An antibody Fv against pertussis toxin subunit 5

A tryptophan on a helix of pertussis toxin subunit 5 is the landmark of this site, and two heavy-chain loops of the starting antibody rest against it. Around it, strands and loops present a mixture of charged and nonpolar side chains.

Target sequence: GLPTHLYKNFTVQELALKLKGKNQEFCLTAFMSGRSLVRACLSDAGHEHDTWFDTMLGFAISAYALKSRIALTVEDSPYPGTPGDLLELQICPLNGYCE

Starting design: VH: QVQLVQSGAEVKKPGASVKVSCKASGYTFLPYKINWMRQAPGQGLEWMGWIANYDGTTKYADKFQGRVTFTLDTSISTAYMELSRLRSDDTAVYYCARQSRRIRGLLDYWGQGTLVTVSS VL: DVVMTQSPLSLPVTLGQPASISCRSSQSLLYDDGDTYLHWYLQKPGQSPQLLIYKVSNRFSGVPDRFSGSGSGTDFTLKISRVEAEDVGVYYCMQGVQYPYTFGQGTKLEIK

Co-folded model of the target and the binder:
């Protein structure tokens, strides 16, 4: 299977939303000083009533707007150079760190 | 290292019910759907439906509507399929599979299968 | 329902020779996003199905490059450039466009 990775105490540097037909995809770029940038995307893949997509997008927007530290779980892509799949997103405690 | 491990083979009498488990490991369970298929002896594959791990919504193929129920125990990353009022033609290997988030209708990782035999 | 029809249903092949499997759908598998959702699986003897090709022509991780897929609309082909012993099993095409998701009848590849 494809590896998953947990990245703690990053911040959202960039957030983008795009459409492909009826499908939606958002991507984020996460930053932490001294670490490589992490890019991850989530697609609704044409799924009807995809509450996971909507919830995750809302969480990502909030993290970006608040400039919060986050923890994110990303599954590697099978294609070199493409972003991984964003599986989990946690907003860390206000003025604190994810443990 | 994505793994789906199903419960063991079952022998049932007509009219009974069977519940098959599908335990996921090696990936984050909640963002995905689990699909269920079956394969009668010497036959092809038949899609039964899916359950969305993140909110518990289900889609059942019309053929199974009213006889099949998909459930979850998300605390142990496990999906269940229960088929009721069993008939001899329900004898099959039942599979769970993870649905890709990237690609419509793609079943990228499959469980090992569970043989259910329905006989008098 | 979208009917998926494979040919041949039985495919004996000499080791090292090419093999070709046809899959035809009763409706176009082109989706409104511009992609075609036709997938191929291999079920080796005694095993569960495993993903080979997704969206007509894309090899899944770990699938050897002797496997290739092509086609559009309703007509699709899986090719194996040089058959190896490990390729024995039943090949299924599947459409992911609309419910119920449906599979072809299967093509049993065996070494003669």
């Amino acid at each position: 299977g494809l590896p998953t990775h947990l990245y703690k105490n990053f911040t959202v540097q960039e957030l983008a939303l795009k459409l492909k037909g009826k499908n939606q995809e958002f991507c984020l770029t996460a930053f932490m000083s001294g670490r490589s940038l992490v890019r991850a995307c989530l697609s609704d893949a044409g799924h009807e009533h995809d509450t996971w997509f909507d919830t995750m997008l809302g969480f990502a927007i909030s993290a970006y707007a608040l400039k919060s530290r986050i923890a994110l779980t990303v599954e590697d892509s099978p294609y070199p150079g493409t972003p991984g799949d964003l599986l989990e997103l946690q907003i860390c405690p206000l003025n604190g760190y994810c443990e | 290292q994505v793994q789906l491990v199903q419960s063991g083979a079952e022998v049932k009498k007509p009219g009974a019910s069977v519940k098959v488990s599908c335990k996921a490991s090696g990936y984050t369970f909640l963002p995905y759907k689990i699909n269920w298929m079956r394969q009668a002896p010497g036959q092809g594959l038949e899609w039964m439906g899916w359950i969305a791990n993140y909110d518990g919504t289900t889609k059942y193929a019309d053929k199974f509507q009213g006889r099949v129920t998909f459930t979850l125990d998300t605390s142990i990353s496990t999906a269940y399929m229960e088929l009721s009022r069993l008939r001899s033609d329900d004898t099959a290997v039942y599979y769970c599979a993870r649905q890709s988030r990237r690609i419509r209708g793609l079943l990228d990782y499959w469980g090992q299968g569970t043989l259910v035999t329905v006989s008098s | 329902d979208v009917v998926m029809t494979q040919s041949p249903l039985s495919l004996p092949v000499t080791l090292g020779q090419p093999a070709s499997i046809s899959c035809r759908s009763s409706q176009s598998l082109l989706y409104d996003d511009g992609d075609t959702y036709l997938h191929w699986y291999l079920q080796k003897p005694g095993q569960s199905p495993q993903l080979l090709i997704y969206k007509v022509s894309n090899r899944f991780s770990g699938v050897p490059d002797r496997f290739s897929g092509s086609g559009s609309g309703t007509d699709f082909t899986l090719k194996i450039s040089r058959v190896e012993a490990e390729d024995v099993g039943v090949y299924y095409c599947m459409q992911g466009v609309q419910y119920p998701y449906t599979f072809g009848q299967g093509t049993k590849l065996e070494i003669k």

All structures and binding changes here are computed predictions, not observations. Binder residues carry H: for the heavy chain or L: for the light chain, and residues without a prefix belong to the target. Numbering is sequential along each chain. The baseline is the best design so far, initially the starting one.

Trial 1. With H:Thr28 to Ser and H:Arg101 to Lys, the complex is predicted to be far less tight than the baseline. In CDR-H1, H:Thr28 lies against Leu87 and Glu88. In CDR-H3, H:Arg101 touches Leu42, hydrogen-bonds to the Ser43 backbone and forms a salt bridge with Asp50. The variant cannot be placed reliably. Lysine keeps the charge but may miss arginine's hydrogen-bonding geometry, though neither substitution is isolated.

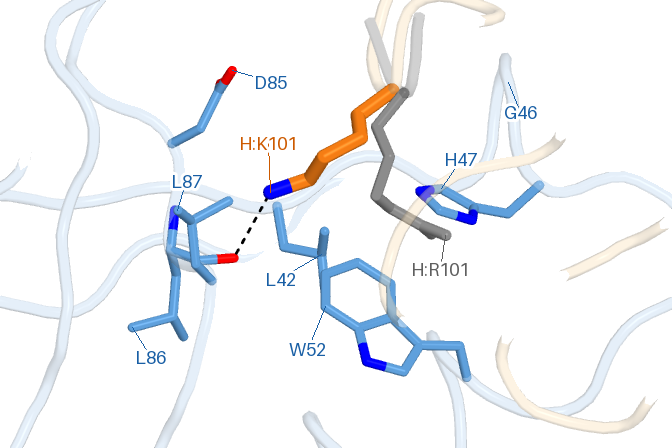
H:Arg101 to Lys, with the old side chain gray, the new one orange, and target residues including Leu42, His47 and Trp52 blue. Each close-up shows one of several predicted models, with close polar atoms joined by dashes; the description keeps to bonds found in a majority of the models.

Trial 2. The variant with H:Arg101 to Ser and H:Arg104 to Phe is expected to bind about as well as the baseline. Serine only grazes Leu42, Ser43 and Leu87. Phenylalanine trades a hydrogen bond to the Gly46 backbone for packing against Asn23, Asp44, Ala45, His47 and Glu48. The binder shifts, and H:Lys33 takes over the Asp50 salt bridge. These contacts plausibly compensate, but the baseline stays.

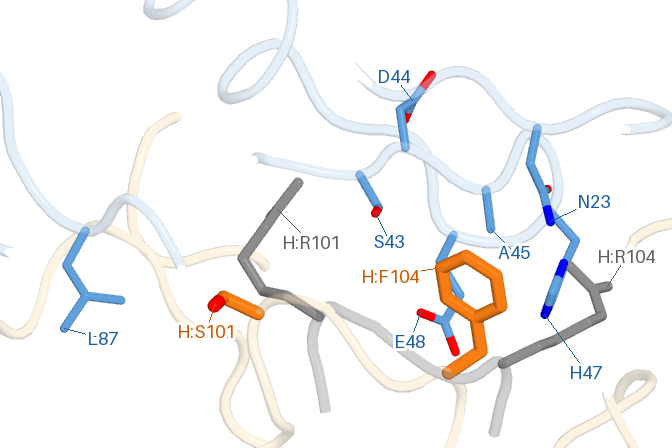
H:Arg101 to Ser and H:Arg104 to Phe, with Asn23, Ser43, His47 and Glu48.

Trial 3. H:Tyr32 to Ser versus the baseline: about equivalent in predicted binding, and not kept. This CDR-H1 position loses its hydrogen bond to Glu75 and its contact with Leu87. New CDR-H3 contacts with Tyr79 and the Gly84 backbone may offset the loss.

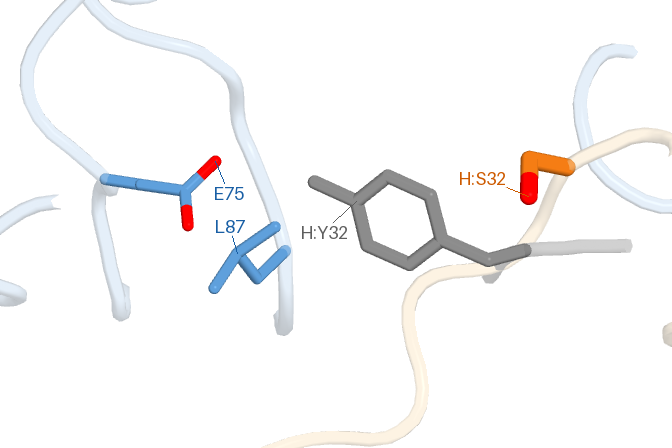
H:Tyr32 to Ser, with Glu75 and Leu87.

Trial 4. With H:Arg101 to Tyr, the modelled complex is much less tight than the baseline. No dependable arrangement emerges. A neutral ring cannot form the Asp50 salt bridge and may fit poorly where the flexible arginine lies.

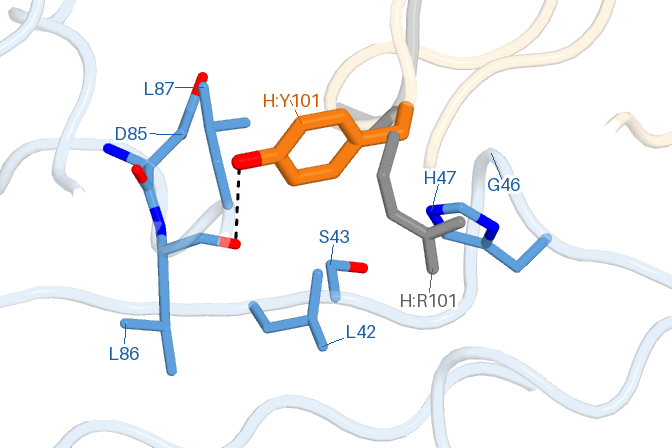
H:Arg101 to Tyr, with Leu42, Ser43 and His47.

Trial 5. As a variant of the baseline, H:Arg101 to Ala is predicted to be a far weaker binder. Its placement is uncertain, and a methyl group offers nothing polar to Ser43 or Asp50. This suggests that the similarly small serine in trial 2 depends on its accompanying substitution.

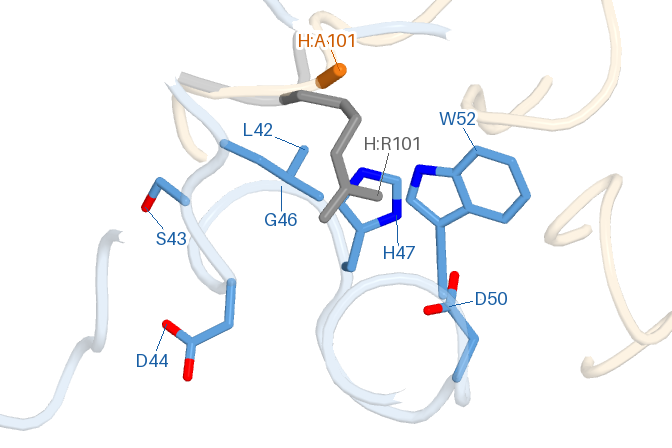
H:Arg101 to Ala, with Leu42, Ser43 and Asp50.

Trial 6. H:Arg102 to His versus the baseline: roughly equal in computed affinity, and not kept. This CDR-H3 arginine bonds to the Pro83 backbone and forms a salt bridge with Asp85. In a shifted pose, histidine hydrogen-bonds to Asp85 and rests against Leu42 and Ser43, so a polar partner for Asp85 may be enough.

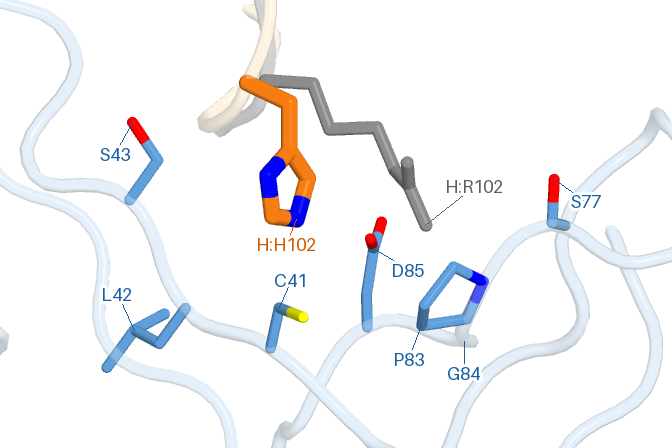
H:Arg102 to His, with Leu42, Ser43, Pro83 and Asp85.

Trial 7. With H:Thr28 to Tyr and H:Asp55 to Gly, the complex is predicted to be about as tight as the baseline. Tyrosine keeps the contacts with Leu87 and Glu88 and adds hydrogen bonds to Thr73 and Glu88. Glycine, in CDR-H2, gives up a hydrogen bond to Thr51. Gain and loss may cancel, and neither substitution is retained.

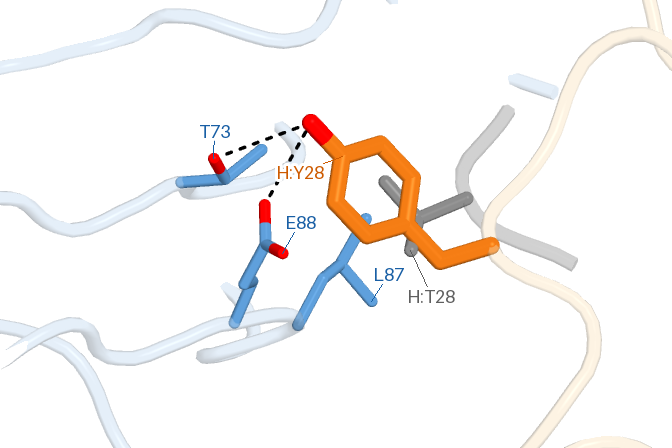
H:Thr28 to Tyr, with Thr73, Leu87 and Glu88.

Trial 8. The variant with H:Arg101 to Ala and L:Asn58 to Ile is expected to be a much weaker binder than the baseline. It has no trustworthy pose. L:Asn58, in CDR-L2, makes no stable target contact to begin with, and isoleucine there fails to rescue the loss seen with alanine alone.

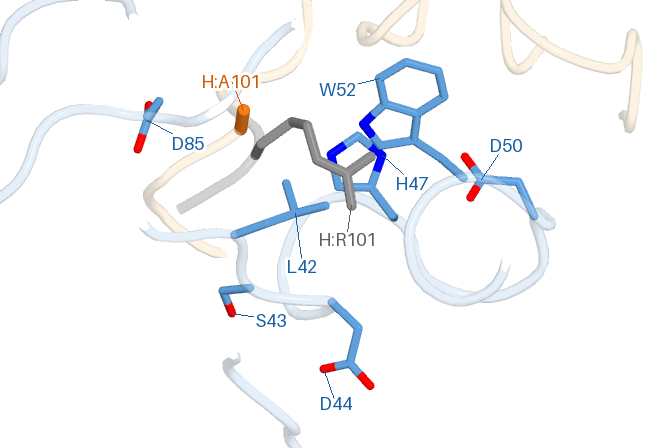
H:Arg101 to Ala, with Ser43, His47, Asp50 and Trp52.

Trial 9. H:Lys33 to Gln with H:Asp55 to Asn, versus the baseline: stronger in predicted binding, and both are carried forward. Glutamine only brushes His47, to which the CDR-H1 lysine hydrogen-bonds, while asparagine preserves the bond to Thr51. Elsewhere, H:Arg102 gains a bond to the Gly84 backbone and H:Arg101 loses contact with Leu42. These changes do not clearly explain the gain. Removing a negative charge near the acidic Glu48 and Asp50 may help, but neither substitution is tested alone.

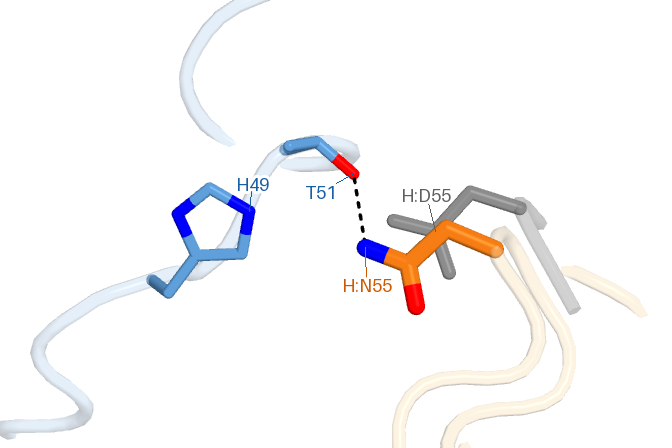
H:Asp55 to Asn, with His49 and Thr51.

Trial 10. With H:Thr57 to Asp and H:Asp108 to Trp, the modelled complex is less tight than the baseline. Neither original residue holds a steady target contact. The new CDR-H2 aspartate skims His49, and the CDR-H3 tryptophan reaches Leu2. Among other rearrangements, H:Gln33 replaces H:Gln99 in bonding to His47, and H:Thr28 leaves Leu87. Repulsion from the acids flanking His49, or the tryptophan's bulk, could be responsible.

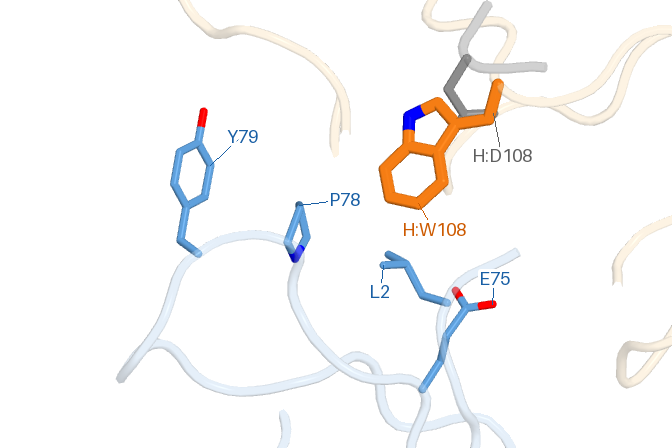
H:Asp108 to Trp, with Leu2, Glu75, Pro78 and Tyr79.

Trial 11. As a variant of the baseline, H:Arg101 to Ile is a far weaker binder in the prediction. Its orientation on the target is unresolved. A branched hydrocarbon can replace neither the Ser43 hydrogen bond nor the Asp50 salt bridge, which probably explains the loss.

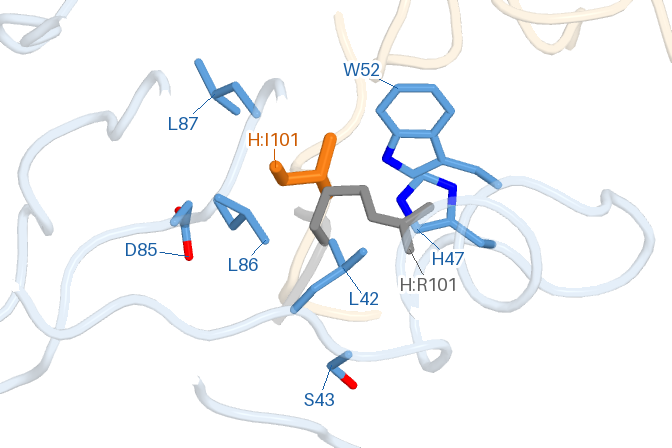
H:Arg101 to Ile, with Leu42, Ser43 and Trp52.

Trial 12. H:Arg101 to Pro versus the baseline: far weaker in computed affinity. Again no reliable pose results. Proline removes the same polar interactions and may also distort CDR-H3 by constraining its backbone.

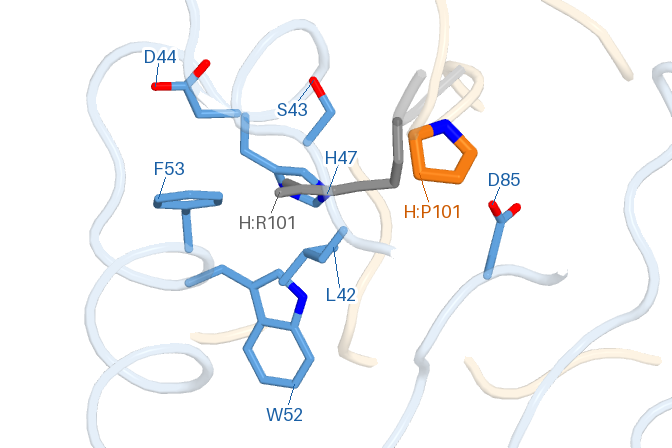
H:Arg101 to Pro, with Leu42, Ser43 and His47.

Trial 13. With H:Asp108 to Leu and L:Tyr37 to Gln, the complex is predicted to be tighter than the baseline, and both substitutions are kept. Leucine lightly touches Tyr79, while glutamine, in CDR-L1, drops the tyrosine's hydrogen bond to Asn23. H:Gln33 settles against His47, H:Arg101 regains Leu42, and H:Arg102 bonds to Thr82. A medium-sized nonpolar side chain may suit the Tyr79 surface better than a carboxylate, but the credit belongs to the pair.

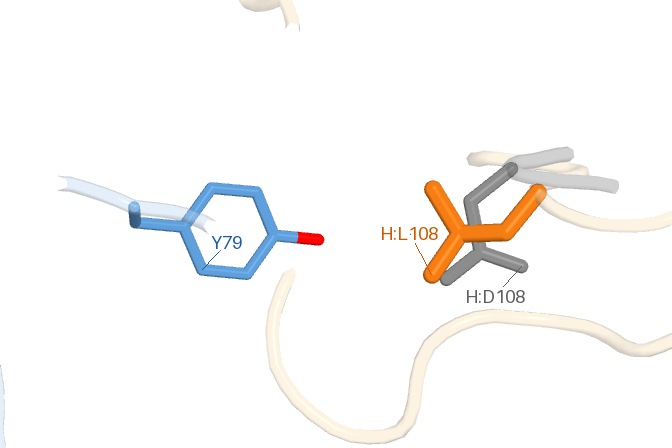
H:Asp108 to Leu, with Tyr79.

Trial 14. As a variant of the baseline, L:Phe60 to Ile is expected to be a stronger binder, and it is adopted. Phenylalanine at this CDR-L2 position contacts Pro78, whereas isoleucine contacts both Pro78 and Tyr79. Elsewhere, H:Trp50 meets Glu48, H:Arg101 meets His47, and H:Gln99 switches its hydrogen bond from His47 to the Gly46 backbone, while H:Tyr54 loses one to Asp50. The smaller side chain may let the whole interface seat better.

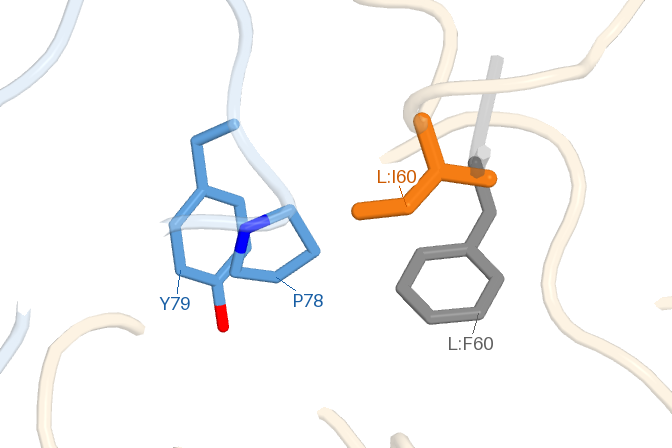
L:Phe60 to Ile, with Pro78 and Tyr79.

Trial 15. L:Arg59 to Ile with L:Ile60 to Phe, versus the baseline: weaker in predicted binding. Either residue at L:59 only grazes Pro80. The restored phenylalanine touches both Pro78 and Tyr79, so reaching Tyr79 cannot alone explain isoleucine's advantage. H:Tyr27 gains contacts with Thr4 and Thr73, but the new heavy-chain contacts of trial 14 disappear. That fits an effect of L:60 on seating, although L:59 may contribute.

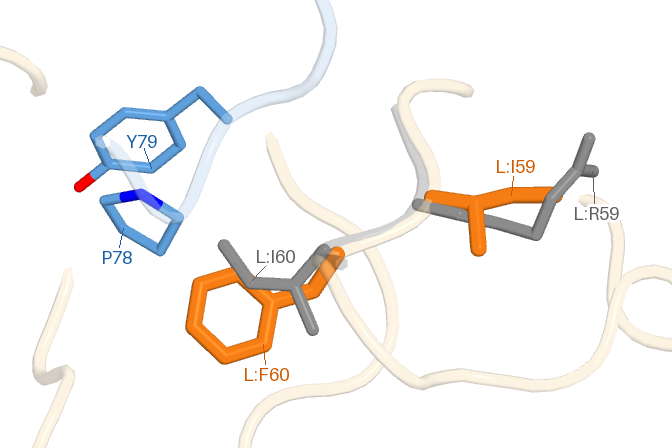
L:Arg59 to Ile and L:Ile60 to Phe, with Pro78 and Tyr79.

The best design is that of trial 14, which carries H:Lys33 to Gln, H:Asp55 to Asn, H:Asp108 to Leu, L:Tyr37 to Gln and L:Phe60 to Ile. It is predicted to bind far more strongly than the start, with a confidently modelled interface.

Final design: VH: QVQLVQSGAEVKKPGASVKVSCKASGYTFLPYQINWMRQAPGQGLEWMGWIANYNGTTKYADKFQGRVTFTLDTSISTAYMELSRLRSDDTAVYYCARQSRRIRGLLLYWGQGTLVTVSS VL: DVVMTQSPLSLPVTLGQPASISCRSSQSLLYDDGDTQLHWYLQKPGQSPQLLIYKVSNRISGVPDRFSGSGSGTDFTLKISRVEAEDVGVYYCMQGVQYPYTFGQGTKLEIK

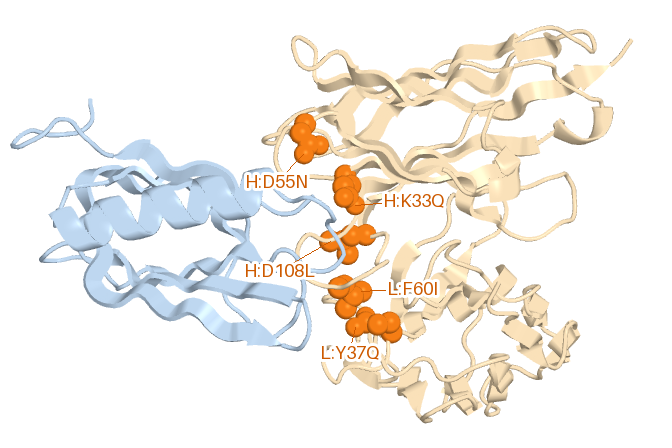
The whole final complex, with the target pale blue, the binder pale orange, and side chains that differ from the start as orange spheres.

Above all, the predictions favor arginine at H:101, where it engages both Asp50 and the Ser43 backbone. At H:102 they accept arginine or histidine as a polar partner for Asp85. Against Pro78 and Tyr79 they favor medium-sized aliphatic side chains: isoleucine at L:60, supported on its own, and leucine at H:108, supported only together with L:Gln37. Neutral amides at H:33 and H:55 are likewise favored as a pair.

The modelled interface also includes H:Leu30, H:Pro31 and H:Tyr54 around Trp52, H:Arg98 paired with Glu75, and CDR-L1 aspartates facing Lys20 and Lys22, although no trial varies these. The predictions argue against returning phenylalanine to L:60 and against combining H:Asp57 with H:Trp108. Most strongly, they argue against replacing H:Arg101, whose loss is tolerated only when serine arrives with H:Phe104 and another residue takes over Asp50.